Target, an Entamoeba actin-binding protein of the cofilin/tropomyosin family: MNSFATLSADAAAQFKKFKIKRNPENCALILKINRSNSLIEVEEELDNTPLLDLQDYLPTTEPRFIVYSYKFETRDGRITYPLVLIYSSPTGINPQFSMIYTSCVASLQSSLPGVQRNYTVKDVEDLTDEWMIENLKKA

Starting minibinder, 69 residues: MTPDEENYKRAERMAARAWRIFAAGDTPSNRQRIRQSVRHIRKLIAKLEPPNRAIIEPVLAEVLRRTGL

In silico complex, binder last:
């Protein structure tokens, strides 16, 4: 089975640098499928952008993937910076866009070493600390 | 709501946030957050219809003038 698109070489290189950022708190890579060449490309890289602020960087009429480095306090009190893949899949959009993006989630995550979790939001306004913490606690 | 109205409202919110970040303090981190917001607002402005563009362009210009960015 083939996904519609694959991570571009430039995006993969940018992700490698993203993983080792000195200040990883609330950093995001916003990824977009380029349908003309079937590549997943970095649309924008953000530093120090809480999830509430991230909402404004995302369209409500198209899907996006986001690699997000979230500052998370574990149950034992340690601070970690899990890398999560967020699939923003707004409702009420062109179903072909949704199907194309959905087909790529698993293969994209496999192309992002260190990203062990993916989560889907159907409304960009659901991107909140409460939402992220609840998902991360579910282990 | 139309895509133009959505882009306008998003640009307005982002400009308002840039003001709040600036008021919180002129730090290197805050200047970077403001630059990020400005870059994205410019992308939104490029998509706006003329009436909404005419409203937001002066707002962005004032953010740039007062912050020195």
């Amino acid at each position: 089975m083939n996904s519609f698109a694959t991570l571009s070489a430039d995006a993969a290189a940018q992700f490698k640098k993203f993983k080792i950022k000195r200040n990883p708190e609330n950093c995001a890579l916003i990824l977009k499928i380029n349908r003309s060449n079937s590549l997943i490309e970095v649309e924008e890289e953000l530093d120090n952008t809480p999830l509430l602020d991230l909402q404004d960087y995302l369209p409500t009429t198209e899907p996006r993937f986001i690699v997000y480095s979230y500052k998370f306090e574990t149950r034992d009190g340690r601070i970690t910076y899990p890398l999560v893949l967020i699939y923003s899949s707004p409702t009420g959009i062109n179903p072909q866009f949704s199907m194309i993006y959905t087909s790529c989630v698993a293969s994209l995550q496999s192309s992002l070493p260190g990203v062990q979790r993916n989560y889907t939001v159907k409304d960009v306004e659901d991107l909140t600390d409460e939402w992220m913490i609840e998902n991360l606690k579910k282990a | 709501m139309t895509p133009d109205e959505e882009n306008y409202k998003r640009a307005e919110r982002m400009a308002a946030r840039a003001w709040r970040i600036f008021a919180a303090g002129d730090t290197p981190s805050n200047r970077q957050r403001i630059r990020q917001s400005v870059r994205h607002i410019r992308k939104l402005i490029a998509k706006l219809e003329p009436p909404n563009r005419a409203i937001i362009e002066p707002v962005l210009a004032e953010v740039l003038r007062r912050t020195g960015l």

The site was an acidic target surface running from a strand (E43 to L46), through a loop (D47 to P50) and a helix bearing D53, D56 and Y57, to another loop (L58 to T61). The binder's first helix lay against target D53, D56, Y57 and T60, while its second reached E44, L46 to T49, D53 and Y57. All structures and effects on binding were a prediction model's presumably reasonable guesses, not measurements.

## M14V

As for M14V, the mutant was predicted to bind far worse than the starting design. In the binder's first helix, valine touched target D56 and Y57 just as methionine had. The contacts did not explain the loss, though a short, branched side chain may fit less snugly and favors a helix less.

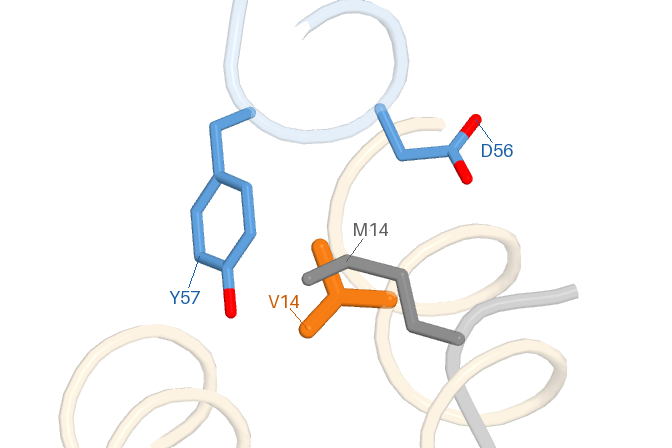
M14V beside target D56 and Y57, with the old side chain gray, the new one orange and target residues blue. Only one of the repeated predictions is pictured each time, with dashes for its possible hydrogen bonds; only those that persist from model to model count as bonds in the text.

## R10Y and S29T

Given R10Y and S29T, the model expected greatly diminished binding. Binder R10 had hydrogen-bonded to the backbone of target D56, and binder S29, in the second helix, to target N48. The mutant could not be placed reliably, and neither change could be blamed alone.

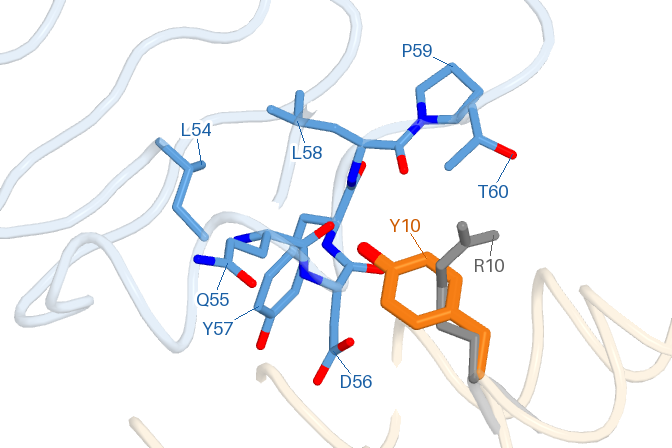
R10Y, laid onto the earlier design's pose, near target D56, Y57, L58 and P59.

## R17E

The model estimated that R17E sharply reduced binding. R17, in the binder's first helix, had formed salt bridges with target D53 and D56. No dependable arrangement emerged for the mutant, but glutamate would probably be repelled by both aspartates.

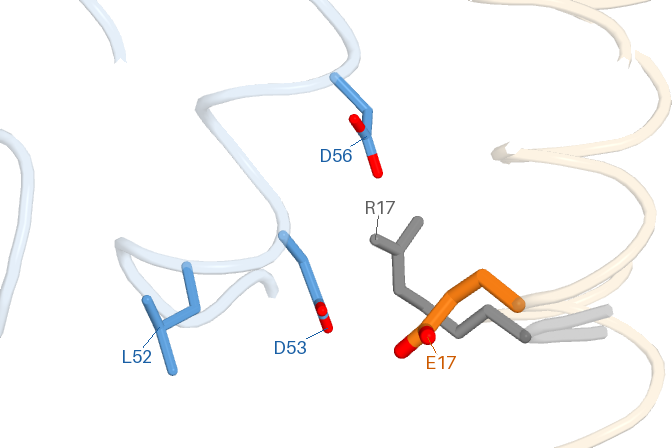
R17E with target L52, D53 and D56.

## S37F

With S37F, predicted binding improved, and the mutant became the running best. Serine, in the binder's second helix, had offered only a backbone hydrogen bond to target Y57. Phenylalanine kept it and rested against target D53, D56 and Y57. The added packing apparently outweighed the loss of binder R17's salt bridge to D53.

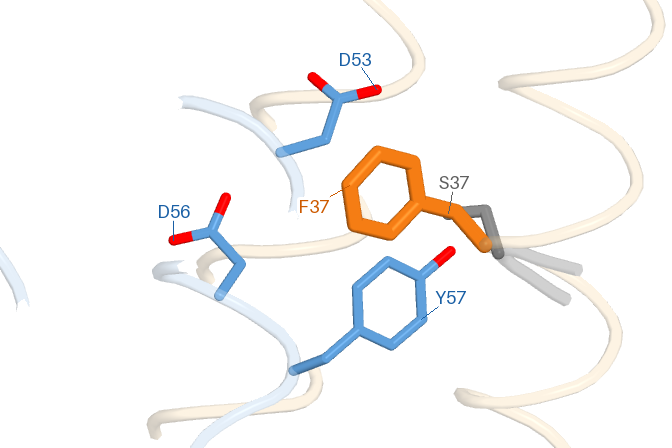
S37F with target D53, D56 and Y57.

## E6S

Introduced into the running best, E6S preserved modelled binding and was not kept. E6, in the binder's first helix, had touched target P59 and T61 and hydrogen-bonded to T61 and the T60 backbone. Serine retained only a bond to T61, suggesting that a small polar residue could suffice.

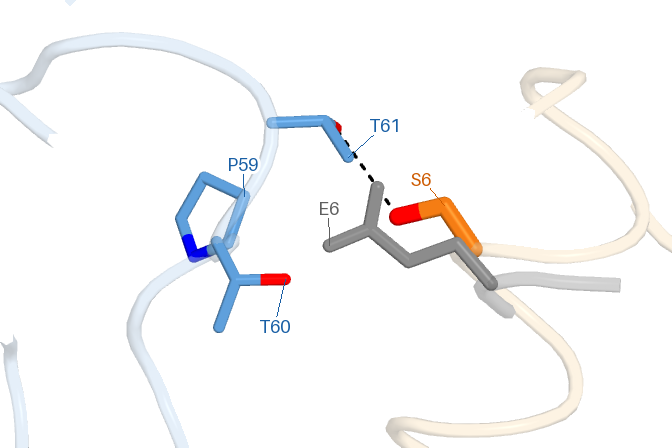
E6S beside target P59, T60 and T61.

## F37L

For predicted binding, F37L was inconsequential, and phenylalanine stayed. Leucine gave up contact with target D53 and D56 but kept the packing and backbone bond to Y57. Nonpolar contact with that tyrosine therefore seemed to be what mattered.

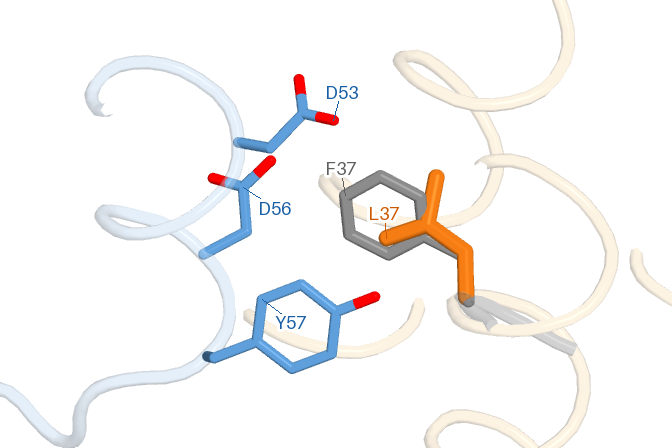
F37L with target D53, D56 and Y57.

## E6W and Q32L

As for E6W with Q32L, the binder ended up with weaker predicted binding. Tryptophan lay against target T61 without glutamate's hydrogen bonds. In the second helix, leucine only grazed target N48, to which glutamine had hydrogen-bonded. Either loss of polar contact could have been responsible.

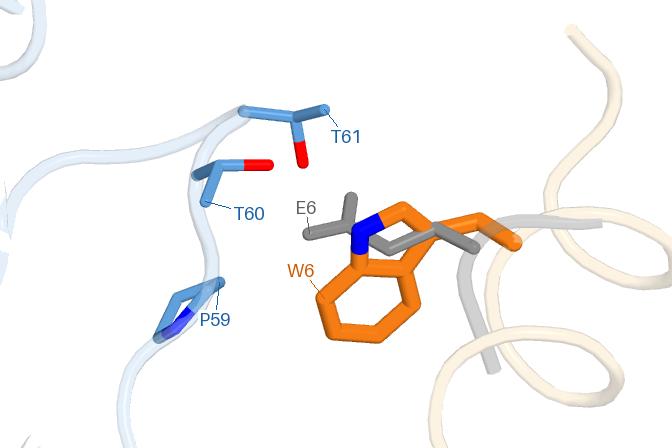
E6W beside target P59, T60 and T61.

## H40F and P51A

Given H40F and P51A, the model expected essentially unaltered binding, and neither was retained. Phenylalanine, in the binder's second helix, leaned on target E44 and Y57 as histidine had. Binder position 51, in the third helix, made no lasting target contact before or after.

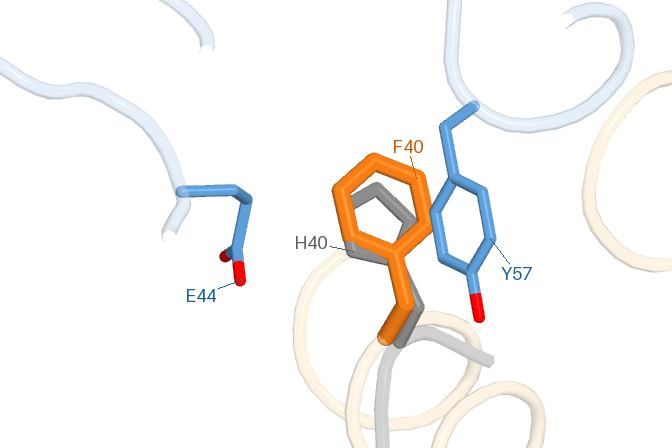
H40F with target E44 and Y57.

## R33K and F37K

The model estimated that R33K with F37K greatly diminished binding. R33, in the binder's second helix, had touched target P50 and formed a salt bridge with D53, whereas its replacement merely brushed target N48. Binder K37 paired with D53 instead but lost target Y57, and binder S29 and Q32 lost their hydrogen bonds to N48. The relocated salt bridge apparently could not compensate.

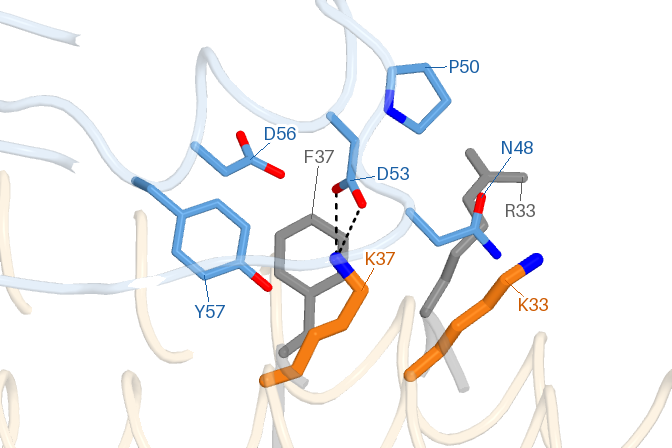
F37K and R33K with target N48, P50, D53, D56 and Y57.

## I21H and R33I

With I21H and R33I, computed binding suffered badly. Histidine, in the binder's first helix, hydrogen-bonded to target D53, which I21 had scarcely reached. Binder I33 touched target N48 but could not replace arginine's salt bridge to D53. That loss was a plausible cause, though the changes were not separated.

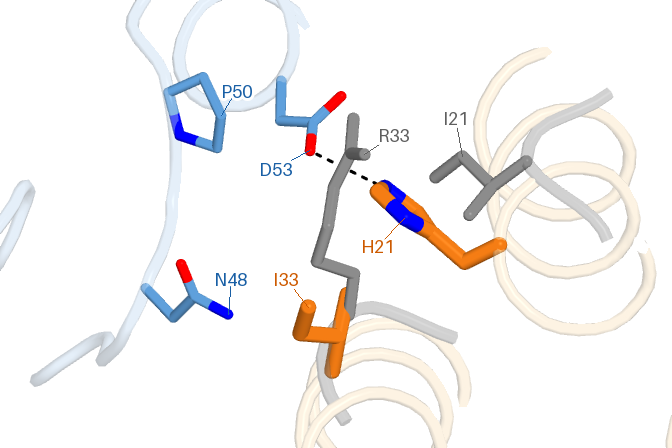
R33I and I21H with target N48, P50 and D53.

## K43Y

Introduced into the running best, K43Y tightened predicted binding and was carried forward with S37F. Lysine, in the binder's second helix, had formed a salt bridge with target E44. Tyrosine instead lay against target E43 and hydrogen-bonded to it, so a ring with a polar tip may suit this strand better than a flexible charge.

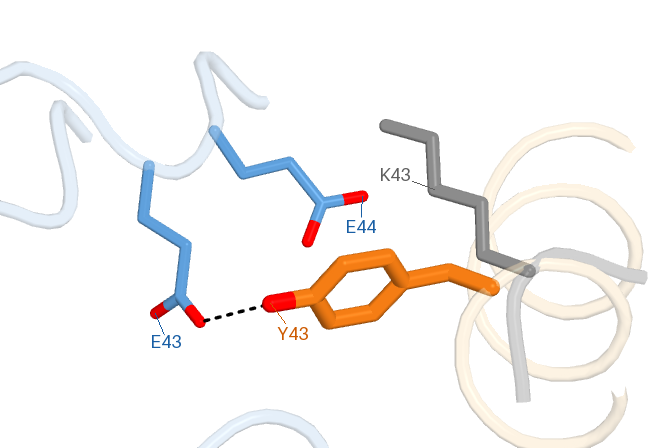
K43Y beside target E43 and E44.

## H40F

For modelled binding, H40F alone made little difference and was not kept. Histidine had hydrogen-bonded to target E44 and touched Y57. Phenylalanine exchanged that bond for broader packing across target E43, E44 and Y57, apparently an even trade.

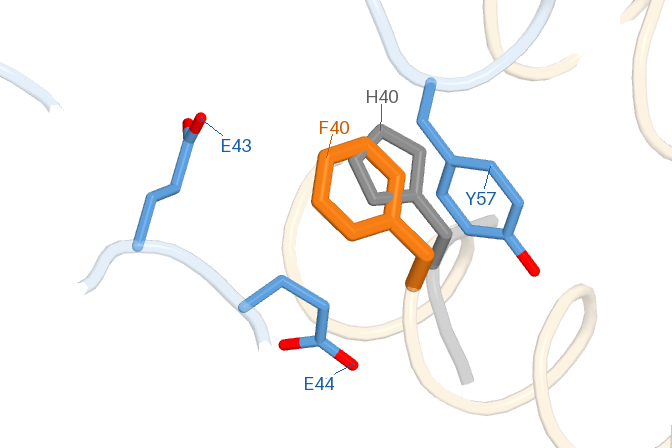
H40F with target E43, E44 and Y57.

## E6D and H40F

As for E6D with H40F, the mutant was predicted to bind about as well as the running best, which stood. Aspartate made additional hydrogen bonds to target T60 and T61, while phenylalanine again covered target E43, E44 and Y57. The extra bonds brought no evident gain, perhaps because water competes for such polar groups.

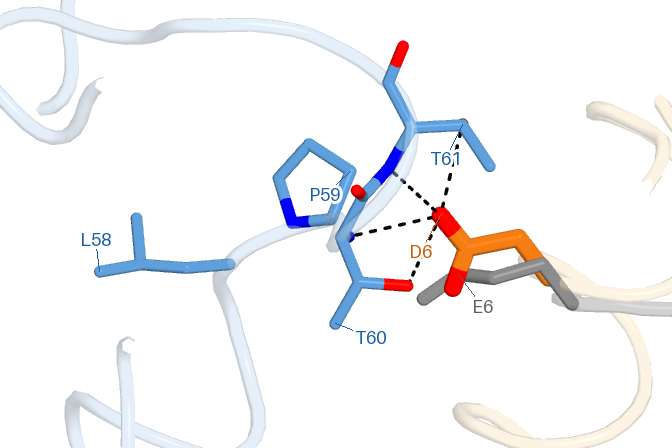
E6D beside target L58, P59, T60 and T61.

## R17V

Given R17V, the model expected little change in binding, and arginine stayed. Valine hardly reached target D56, giving up salt bridges to D53 and D56 and contact with L52. Those bridges thus seemed dispensable here, suggesting that R17E had suffered mainly from repulsion, albeit in an earlier design.

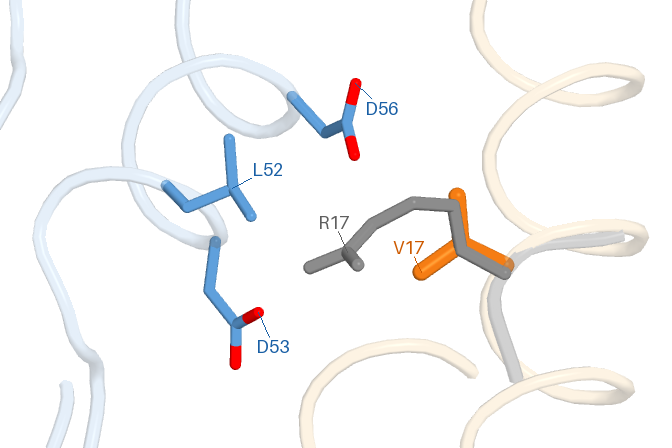
R17V with target L52, D53 and D56.

## R33T and H40Y

The model estimated that R33T with H40Y severely weakened binding. Threonine lost the salt bridge to target D53 and only skimmed the surface. Tyrosine touched target E44 and Y57, hydrogen-bonding to the Y57 backbone instead of E44. Since binder position 40 had tolerated phenylalanine, losing R33 was the likelier, though unproven, cause.

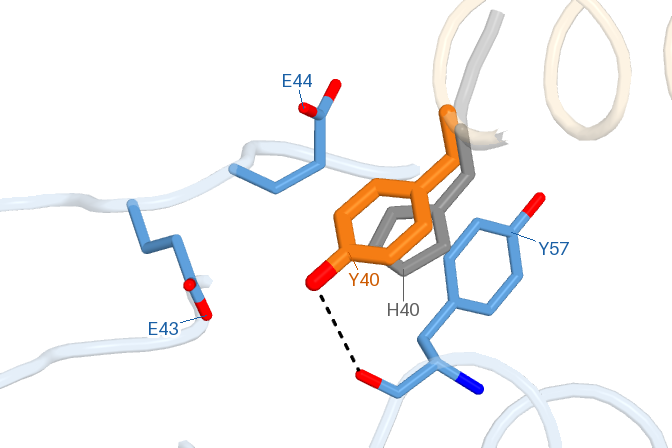
H40Y with target E43, E44 and Y57.

## F37R and H40W

With F37R and H40W, predicted binding fell steeply. Arginine formed salt bridges with target D53 and D56 but no longer packed against Y57, while tryptophan covered target E43, E44 and Y57. Charge may have been a poor substitute for nonpolar packing, or tryptophan may have been too bulky.

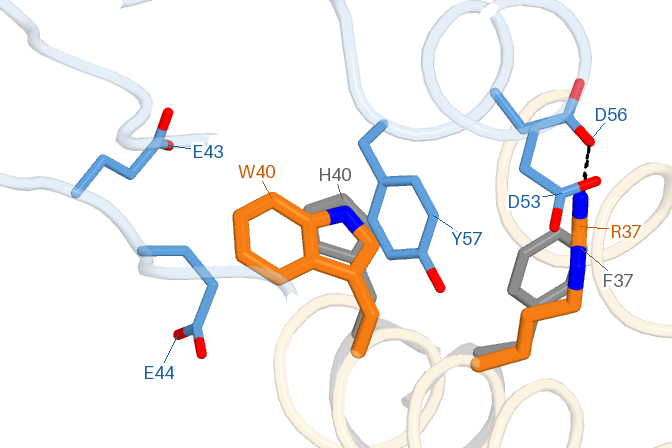
F37R and H40W with target E43, E44, D53, D56 and Y57.

## E6Q

Introduced into the running best, E6Q loosened modelled binding. Glutamine touched and hydrogen-bonded to target T61 but lost P59 and the T60 backbone. Serine had shed those contacts and the same charge without penalty, so these losses did not fully explain the result.

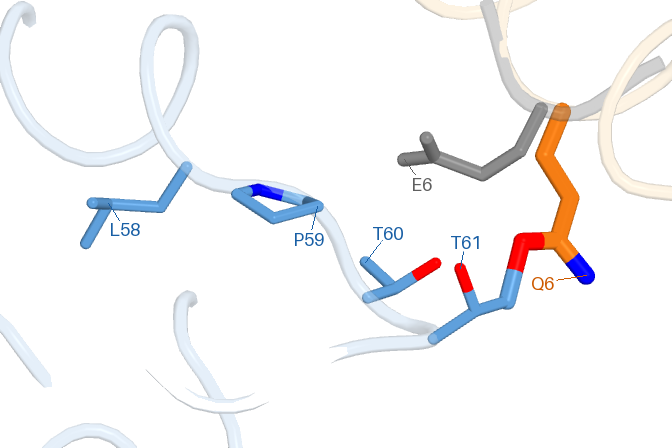
E6Q beside target L58, P59, T60 and T61.

## Y43R

For predicted binding, Y43R was harmful. Arginine left target E43 for a salt bridge with E44, like the earlier lysine, and binder R39 lost its links to target E44 and the E45 backbone. The two arginines may have competed for one glutamate.

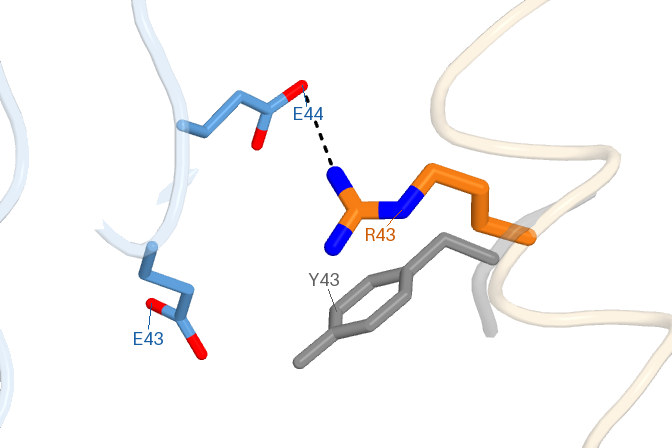
Y43R beside target E43 and E44.

## R10M and H40F

As for R10M with H40F, the binder ended up with better predicted binding, and both changes were kept. Methionine gave up arginine's hydrogen bonds to the target backbone at D56 and Y57 and settled against Y57, L58 and P59. Phenylalanine again spanned target E43, E44 and Y57. Because H40F alone had been neutral in the same design, the gain probably came from methionine's nonpolar fit, by itself or together with F40.

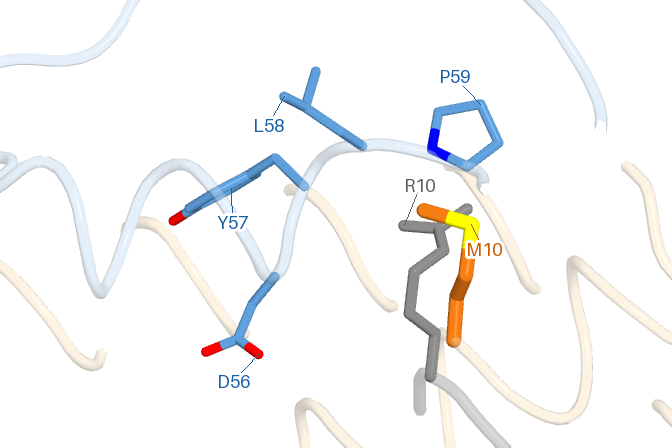
R10M with target D56, Y57, L58 and P59.

## Final design and target preferences

The best design overall carried R10M, S37F, H40F and K43Y. It was predicted to bind far better than the start, with a confidently modelled interface.

Final sequence: MTPDEENYKMAERMAARAWRIFAAGDTPSNRQRIRQFVRFIRYLIAKLEPPNRAIIEPVLAEVLRRTGL

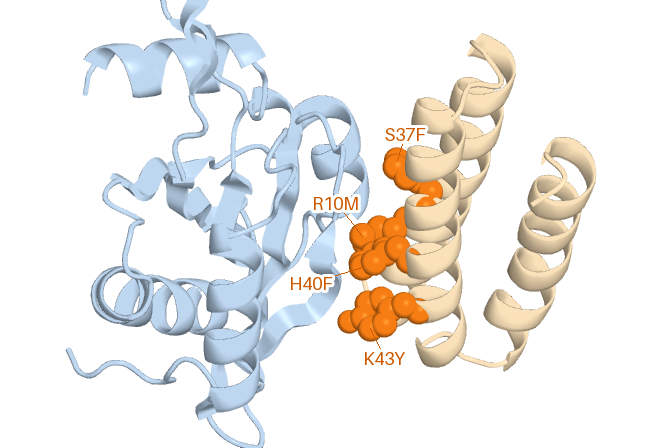
The final complex, with the target pale blue, the binder pale orange and side chains differing from the start as orange spheres.

Despite the site's acidity, the predictions favored nonpolar packing around target Y57: methionine at binder positions 10 and 14, phenylalanine or leucine at 37, and phenylalanine or histidine at 40. At binder position 43, tyrosine against target E43 was preferred to lysine or arginine.

Polar contacts surrounded this core. Binder R33 paired with target D53, binder R13 with target D56, and binder R39 with target E44, while binder S29, Q32 and Q36 hydrogen-bonded to the target's D47 to T49 loop. None of these was varied alone, but every mutant lacking R33 fared far worse. Binder position 6 accepted glutamate, aspartate or serine, and position 17 arginine or valine.

On the binder, the predictions argued against glutamate at 17, valine at 14 and glutamine at 6. Less certainly, since the evidence came from paired changes, they also disfavored replacing R33, placing a positive charge at 37, and combining R10Y with S29T or E6W with Q32L.